# Exploring a minibinder's interface with a pineapple beta helix protein

The target is a right-handed beta helix domain-containing protein from Ananas comosus: MQSYNKLYRNLTQPSFIHLPLLLSSFTMVAVEEYIEKLTVVVDGVEFLVEKSTFTYKQGTVKVVRPGEVRVDRFDNIQIKAKGYNISFHRCNNIYAEGGQKISVHRCSNAQIVQSSSIVVKRCNDVYVSGGGNVLLERCGVARVEGGRNLLIKRCSFVSVDFCGDVCIKRCDTARILRCGALRVHRCYSVDVWGCNNILVHRGKVNCMGNYCADQQQQQNEDECKEI

The starting binder is an 84-residue miniprotein: MKKFFEEWEKGQPKLIFIKKGKGSSSSDSPPYSSKEFAERMAKAYAKHKGYKVELKYDKEKKTLNIKIFKNKKELTDVTVKVLK

Structure prediction before any mutation:
Amino acid sequence: MQSYNKLYRNLTQPSFIHLPLLLSSFTMVAVEEYIEKLTVVVDGVEFLVEKSTFTYKQGTVKVVRPGEVRVDRFDNIQIKAKGYNISFHRCNNIYAEGGQKISVHRCSNAQIVQSSSIVVKRCNDVYVSGGGNVLLERCGVARVEGGRNLLIKRCSFVSVDFCGDVCIKRCDTARILRCGALRVHRCYSVDVWGCNNILVHRGKVNCMGNYCADQQQQQNEDECKEI
Amino acid sequence: MKKFFEEWEKGQPKLIFIKKGKGSSSSDSPPYSSKEFAERMAKAYAKHKGYKVELKYDKEKKTLNIKIFKNKKELTDVTVKVLK
């Protein structure tokens, strides 16, 4: 009549004594079905995160869904993020390598290497190398090298080198070297060298060895795209 | 792994002020546009890190020496070129 053995795990069987036990076992199996080995380094020690939640002192690593991880309140943590999207929140020092999406919120020091999509907000100190799409907002010190598409907003100190398309907005002091395209909007003082297609809407731009067109034209002010 | 982040902190000023980006085949980094700009960048860096900075400009060489201190201990000593 029915493939009862196959469907029993879907809670169609009314056996009360076995059902609670089977549900518990079935639930535990389902929780562990997405065990991807995520290795983290905390305080110099490697841990393998196999469960949906890992706790170390006050810090937590929570697997929100397959391939998506939330990291909270670590003093120092390093993650090789291959195969994962990882968000870091309220950590002191973080290092992330690889991964599809890395986001960092309210951390002191963020170092992110070779990640496809990077978002960093409200961090004191940011270093990015080899990012695909990079959004930095409200950071103190930011350095990006080897990124493809950069949007940097409301940062105090910005250093960029060997990047593709760069848009900086509402930054205080920036030094932009060897980039393909550069848009500067409402920045206090910007040194530029070796960049192509420079567009300046507002700000003091010092071009060293390259011509900068001092354009006051408002293009679409918000078209420096967010992720 | 506190040592990993401590070594980063010691090396960061050279990366920020002097070094070329990864994968670069270019020679030296270009000079800063002016003494005032380089000093502003050094002061902004130190302010955000909670460091102290000592700046010495050499007019003859057109260089700015930047010494950065954390808790009275010298963290780094870098020299940058200036156009003006």
């Amino acid at each position: 009549m029915q493939s009862y053995n196959k469907l029993y795990r879907n809670l169609t069987q009314p056996s009360f004594i076995h059902l609670p036990l089977l549900l518990s076992s079935f639930t535990m199996v389902a929780v562990e079905e997405y065990i991807e080995k995520l290795t983290v380094v905390v305080d110099g020690v490697e841990f393998l995160v196999e469960k949906s939640t890992f706790t170390y002192k006050q810090g937590t690593v929570k697997v929100v869904r397959p391939g998506e991880v939330r990291v909270d309140r670590f003093d120092n943590i390093q993650i090789k993020a291959k195969g994962y999207n990882i968000s870091f929140h309220r950590c002191n020092n973080i290092y992330a390598e690889g991964g599809q999406k890395i986001s960092v919120h309210r951390c002191s020091n963020a170092q992110i290497v070779q990640s496809s999509s990077i978002v960093v907000k409200r961090c004191n100190d940011v270093y990015v190398s080899g990012g695909g799409n990079v959004l930095l907002e409200r950071c103190g010190v930011a350095r990006v090298e080897g990124g493809r598409n950069l949007l940097i907003k409301r940062c105090s100190f910005v250093s960029v080198d060997f990047c593709g398309d760069v848009c900086i907005k509402r930054c205080d002091t920036a030094r932009i070297l060897r980039c393909g395209a550069l848009r500067v909007h409402r920045c206090y003082s910007v040194d530029v060298w070796g960049c192509n297609n420079i567009l300046v809407h507002r700000g003091k731009v010092n071009c060293m060895g390259n011509y900068c067109a001092d354009q006051q034209q408002q293009q679409n002010e918000d078209e420096c795209k967010e992720i | 792994m506190k040592k990993f982040f401590e070594e980063w902190e010691k090396g960061q000023p050279k990366l920020i002020f002097i070094k070329k980006g990864k994968g670069s085949s270019s020679s030296d980094s270009p000079p800063y546009s002016s003494k005032e700009f380089a000093e502003r960048m050094a002061k902004a860096y130190a302010k955000h890190k909670g460091y102290k900075v000592e700046l010495k400009y050499d007019k003859e060489k057109k260089t700015l020496n930047i010494k950065i201190f954390k808790n009275k201990k010298e963290l780094t000593d870098v020299t940058v070129k200036v156009l003006k």

The site spans the target's strands and neighboring loops. The binder's first helix lies near target Asn76, Tyr95 and Tyr127, its second crosses target Val141, Phe157 and Thr173, and a loop between them passes target Arg175 and Asp191.

All structures and changes in binding described here are computed, not measured. Each round makes one replacement in the template, the best binder so far.

## Round 1: position 44

Ala44, in the binder's second helix, grazes target Phe157. Does lysine in place of Ala44 improve the fit?

No, predicted binding is far worse. The model cannot place this variant reliably, so there are no contacts to explain the loss.

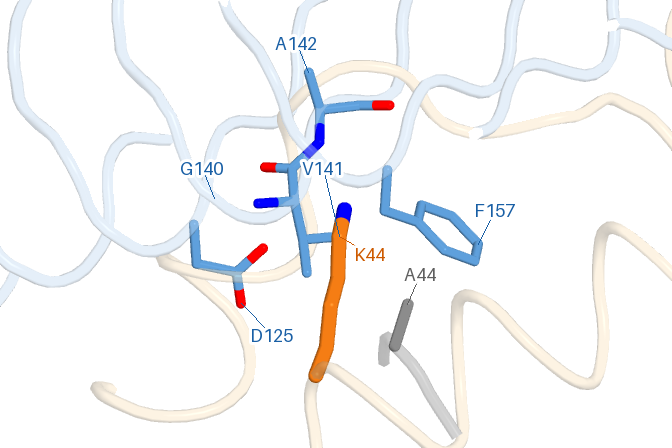
Lysine in place of Ala44, laid onto the template's pose near target Val141 and Phe157, with the old side chain gray, the new one orange and target residues blue. Dashes in these pictures mark polar contacts in a single prediction; some don't hold up in repeat predictions, and the text doesn't count them.

## Round 2: position 5

Phe5, in the first helix, covers target Asn76, Ile77, Gln78, Asn93, Ile94 and Tyr95. Does arginine in place of Phe5 weaken binding?

Yes, the predicted loss is large. Arginine only brushes the two asparagines, and binder His48 loses target Ser156. A flexible, charged chain probably cannot cover this patch as a flat ring does.

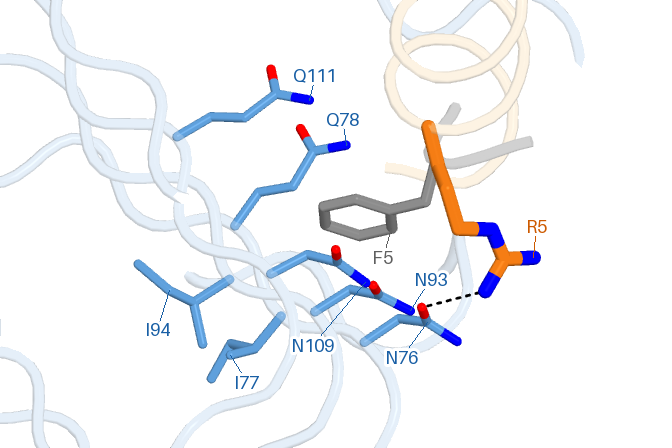
Arginine in place of Phe5, with target Asn76, Gln78 and Asn93.

## Round 3: position 30

Pro30, in the binder's loop, rests against target Leu177 and Trp193, and its backbone hydrogen-bonds to target Arg175. How does glycine in place of Pro30 alter the interaction?

The modelled interaction is greatly diminished, and no dependable pose emerges. Proline's ring likely supplies both packing surface and loop stiffness, while glycine offers neither.

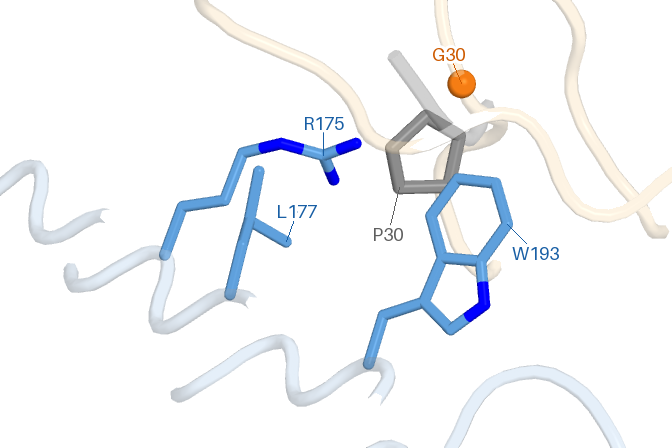
Glycine in place of Pro30, with target Arg175, Leu177 and Trp193.

## Round 4: position 5

Phe5 spreads over the target strands bearing Asn76 and Tyr95. Does threonine in place of Phe5 weaken the interaction?

Yes, the prediction is weaker. Threonine hydrogen-bonds to target Asn76 and touches Asn93, but leaves the rest of the patch. One polar bond apparently cannot repay that lost coverage.

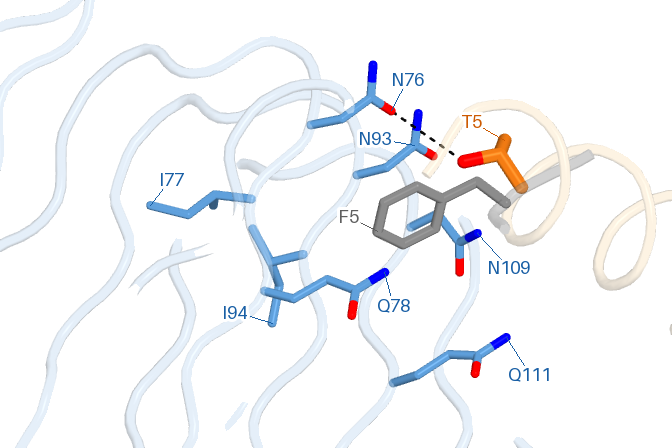
Threonine in place of Phe5, with target Asn76, Gln78 and Asn93.

## Round 5: position 12

Gln12, in the first helix, hydrogen-bonds to target Asp125. Does asparagine in place of Gln12 leave binding better or worse?

Much worse, by the prediction. Asparagine finds no lasting partner, and binder Trp8 and Leu15 lose packing too. The same amide on a chain one carbon shorter probably falls short of the target.

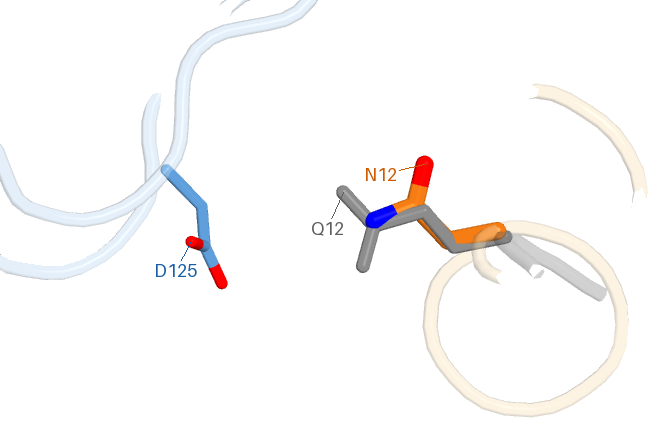
Asparagine in place of Gln12, with target Asp125.

## Round 6: position 4

Phe4, in the first helix, lies against target Gln78 and Tyr95. Does leucine in place of Phe4 improve complementarity?

No, computed binding worsens. Leucine keeps Gln78 but loses Tyr95, suggesting that an aromatic ring reaches the tyrosine better than a smaller aliphatic chain.

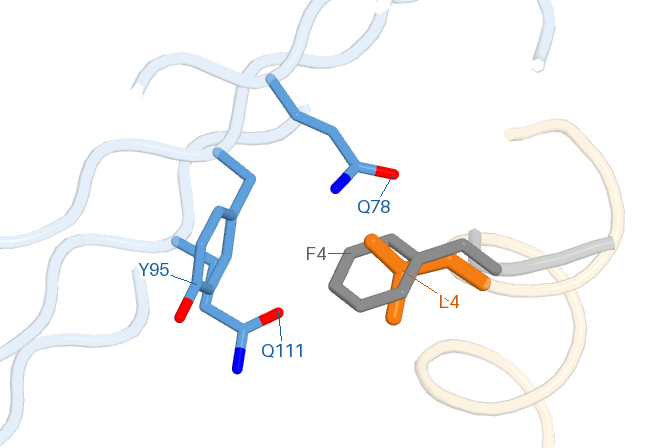
Leucine in place of Phe4, with target Gln78 and Tyr95.

## Round 7: position 15

Leu15, in the first helix, leans on target Tyr127. Does glutamine in place of Leu15 weaken binding?

Yes, sharply, in the model. The binder shifts, and glutamine makes only glancing contact with target Arg143. A nonpolar side chain may help seat this helix.

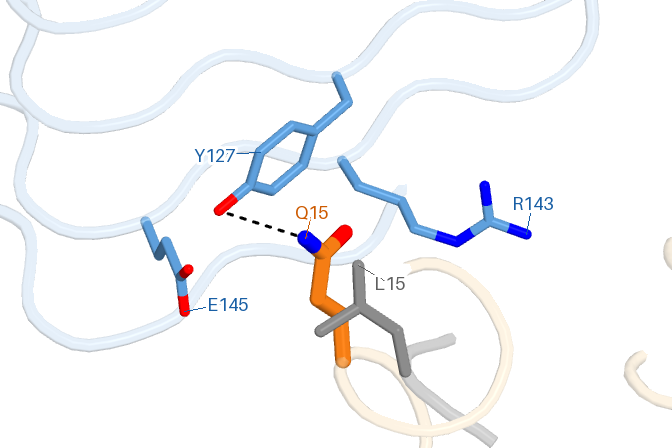
Glutamine in place of Leu15, with target Tyr127, Arg143 and Glu145.

## Round 8: position 30

Pro30 holds the loop against target Arg175, Leu177 and Trp193. What does tyrosine in place of Pro30 do to the interaction?

It greatly diminishes predicted binding, again leaving the pose uncertain. Since both glycine and a large ring fare badly, proline's particular shape and backbone restraint seem to matter.

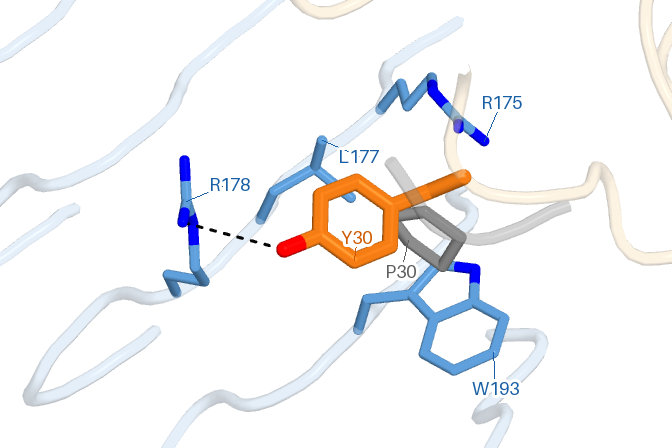
Tyrosine in place of Pro30, with target Arg175, Leu177 and Trp193.

## Round 9: position 24

Ser24, in the binder's loop, has no lasting contact with the target. Does threonine in place of Ser24 weaken the interaction?

No, the predicted interaction is essentially unaffected. Threonine also stays clear of the target, presumably leaving its extra methyl group nothing to do. The template keeps serine.

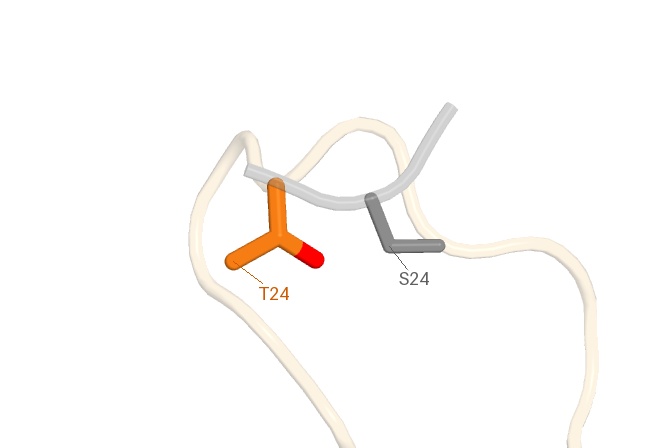
Threonine in place of Ser24, with the old binder laid onto the new pose and no target residue close enough to draw.

## Round 10: position 41

Met41, in the second helix, touches target Phe157, Thr173 and Arg175. Is binding better or worse with phenylalanine in place of Met41?

Better, the model predicts, and Phe41 joins the template. It keeps Phe157 and Arg175 but gives up Thr173. A rigid ring may suit these aromatic and guanidinium neighbors better than flexible methionine.

Elsewhere, binder Pro30 gains target Arg178 and binder Lys49 gains target Val141. Binder Gln12 and Leu15 lose their original partners, so those particular pairings appear dispensable.

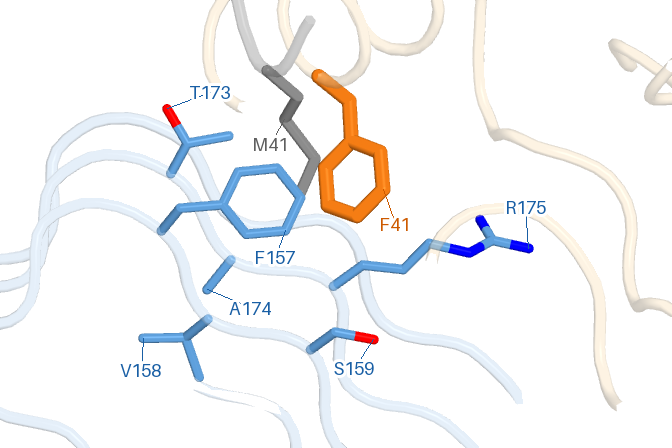
Phenylalanine in place of Met41, with target Phe157, Thr173 and Arg175.

## Round 11: position 33

Ser33, in the loop, hydrogen-bonds to target Asp191 through both backbone and side chain. Does tryptophan in place of Ser33 improve the fit?

No, predicted binding falls steeply, with no trustworthy placement. Tryptophan removes the hydroxyl and is probably too bulky for such a close approach.

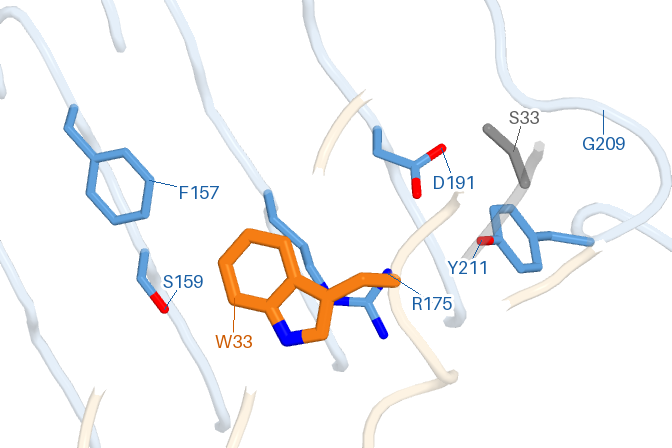
Tryptophan in place of Ser33, laid onto the template's pose near target Arg175 and Asp191.

## Round 12: position 5

Phe5 still covers target Asn76, Gln78, Asn93, Ile94 and Tyr95. Does alanine in place of Phe5 weaken binding?

Yes, the computed drop is large. Alanine scarcely reaches the two asparagines. Because it adds neither charge nor bulk, the missing ring is the likely cause.

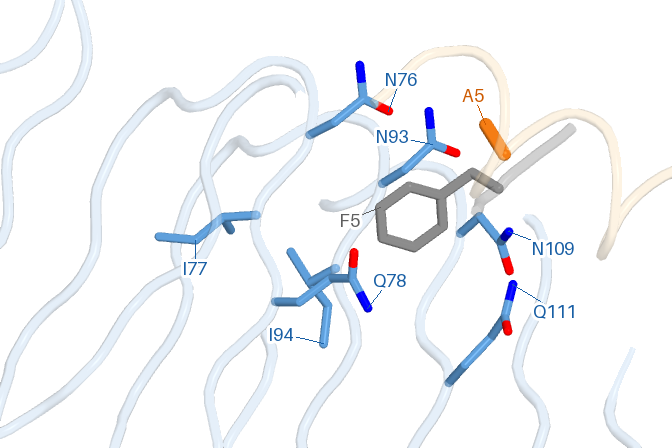
Alanine in place of Phe5, with target Asn76, Gln78 and Asn93.

## Round 13: position 44

Ala44 now sits against target Phe157, one helical turn from binder Phe41. How does lysine in place of Ala44 alter the interaction here?

The predicted interaction is enhanced, and Lys44 enters the template. Its long chain lies along Phe157 while its charged tip forms a salt bridge with target Asp172, a plausible source of the gain. Binder Gln12 also picks up target Arg143, and binder Lys19 reaches target Ser159 and Leu177.

This variant differs from that of round 1 only at position 41. Phe41 may help seat the lysine, although the earlier uncertain pose leaves the mechanism open.

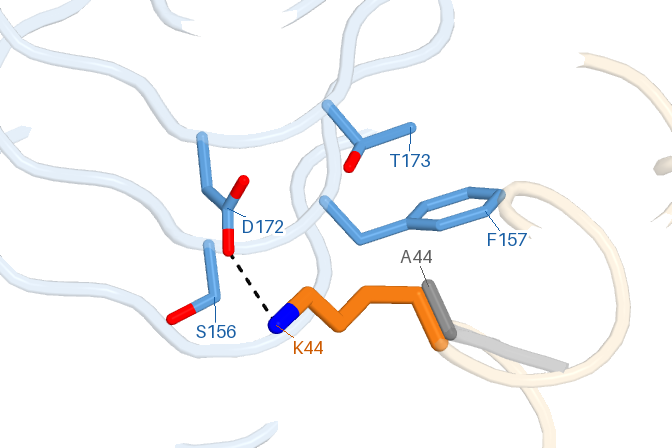
Lysine in place of Ala44, with target Ser156, Phe157 and Asp172.

## Round 14: position 12

Gln12 now hydrogen-bonds to target Arg143. Does phenylalanine in place of Gln12 weaken the interaction?

Yes, the model weakens it greatly. The ring meets target Asp125, Val126 and Val141, but cannot make glutamine's hydrogen bond, and binder Trp8 loses its bond to target Gln111. Together with round 5, this suggests a need for both reach and polarity.

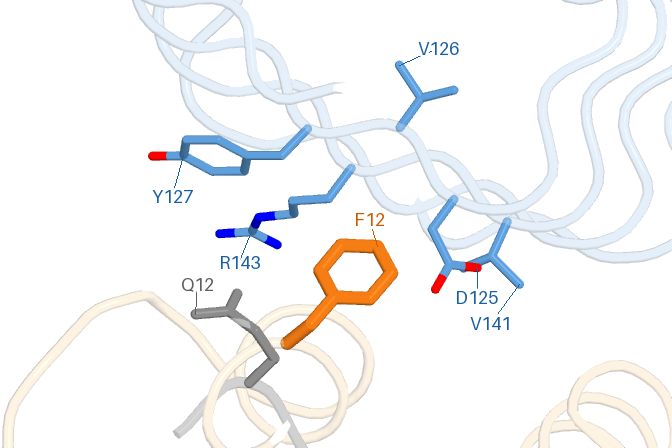
Phenylalanine in place of Gln12, with target Asp125, Val141 and Arg143.

## Round 15: position 37

Phe37, in the second helix, spans target Thr173, Arg175, Ser189, Val190 and Asp191. Does glutamine in place of Phe37 leave binding better or worse?

Far worse, as predicted. Glutamine hydrogen-bonds to Ser189 and touches Asp191, but abandons the others. Even this largely polar patch seems to prefer a broad ring.

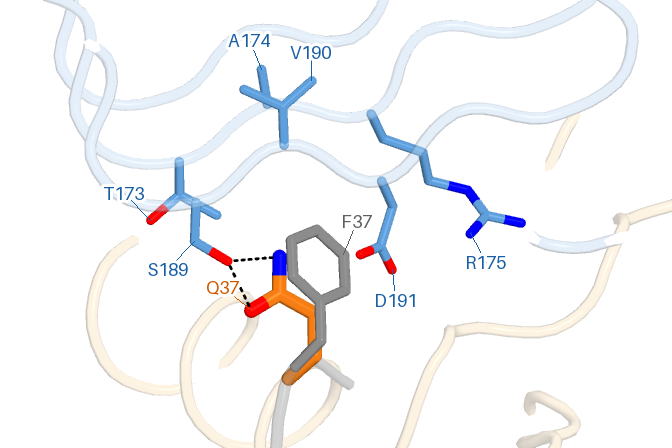
Glutamine in place of Phe37, with target Thr173, Ser189 and Asp191.

## Round 16: position 5

Phe5 retains its patch around target Asn76, Asn93 and Tyr95. Does isoleucine in place of Phe5 improve complementarity?

No, modelled binding worsens greatly. Isoleucine merely skims the asparagines. Hydrophobicity alone appears insufficient, and all four replacements here point to the value of the ring's shape.

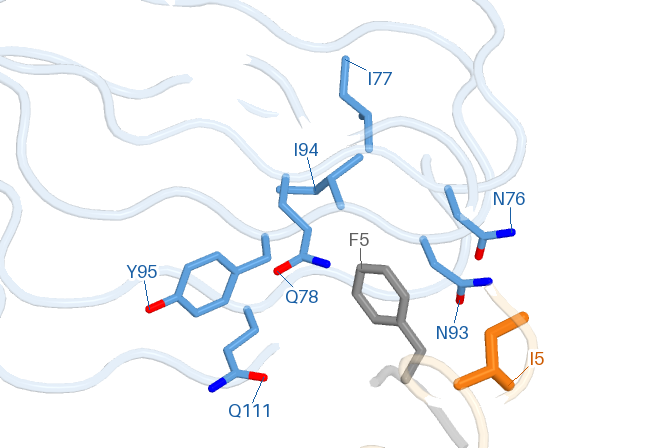
Isoleucine in place of Phe5, with target Asn76, Asn93 and Tyr95.

## Round 17: position 48

His48, in the second helix, contacts target Gly140, Val141 and Ser156, hydrogen-bonding to the serine. Does leucine in place of His48 weaken binding?

No, it strengthens predicted binding, and the template takes Leu48. Leucine keeps Val141 and Ser156 and adds target Phe157. Nonpolar packing against valine and phenylalanine probably outweighs the lost hydrogen bond.

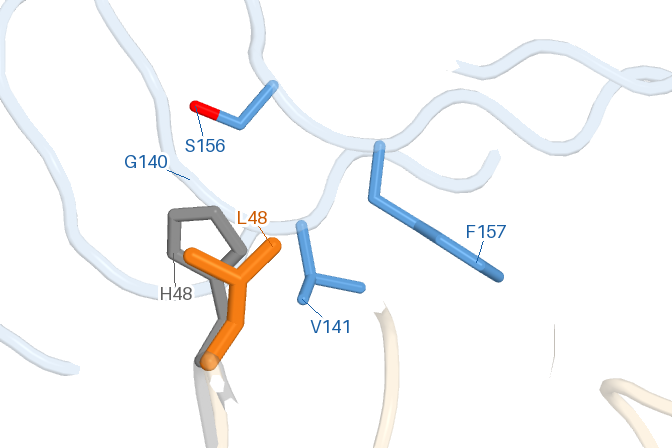
Leucine in place of His48, with target Val141, Ser156 and Phe157.

## Round 18: position 49

Lys49, in the second helix, forms a salt bridge with target Asp125 and touches target Val141. How does tyrosine in place of Lys49 change the interaction?

The computed interaction is greatly diminished. Tyrosine touches both residues and hydrogen-bonds to Asp125, but a neutral hydroxyl is likely a poor substitute for the positive charge. Binder Lys19 and Lys20 also lose backbone bonds to target Arg178.

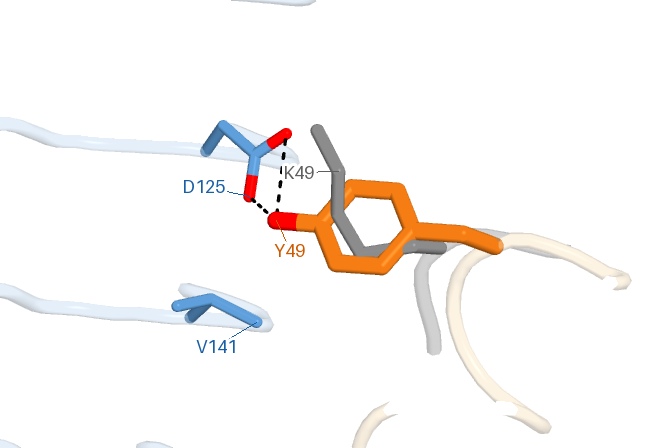
Tyrosine in place of Lys49, with target Asp125 and Val141.

## What this target wants from a binder

The best design carries Phe41, Lys44 and Leu48. It has a confidently modelled interface and is predicted to bind far better than the starting binder.

Its sequence is: MKKFFEEWEKGQPKLIFIKKGKGSSSSDSPPYSSKEFAERFAKKYAKLKGYKVELKYDKEKKTLNIKIFKNKKELTDVTVKVLK

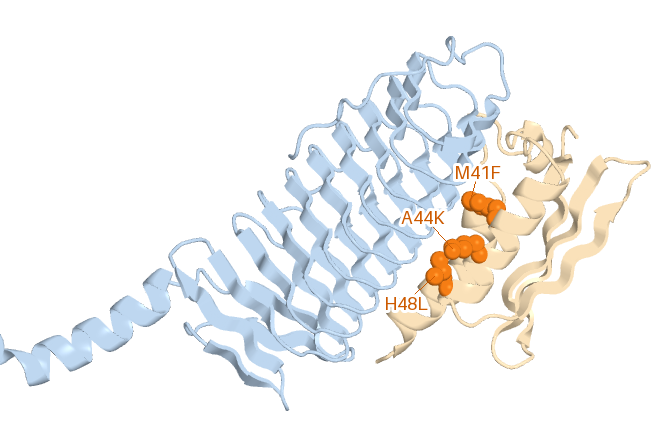
The final complex, with the target pale blue, the binder pale orange and the side chains that differ from the start as orange spheres.

The predictions favor aromatic rings at binder positions 4, 5 and 37, lying across the target's strands. Around target Phe157, they favor phenylalanine at binder position 41 and leucine at 48. Binder Lys49 suits target Asp125, and binder Lys44 suits target Asp172, though its benefit appears only with Phe41 present.

They also favor keeping the binder's long, polar Gln12, nonpolar Leu15, rigid Pro30 and small, hydrogen-bonding Ser33. They argue against adding bulk at loop positions 30 and 33, or trading a broad ring or a salt bridge for a lone hydrogen bond.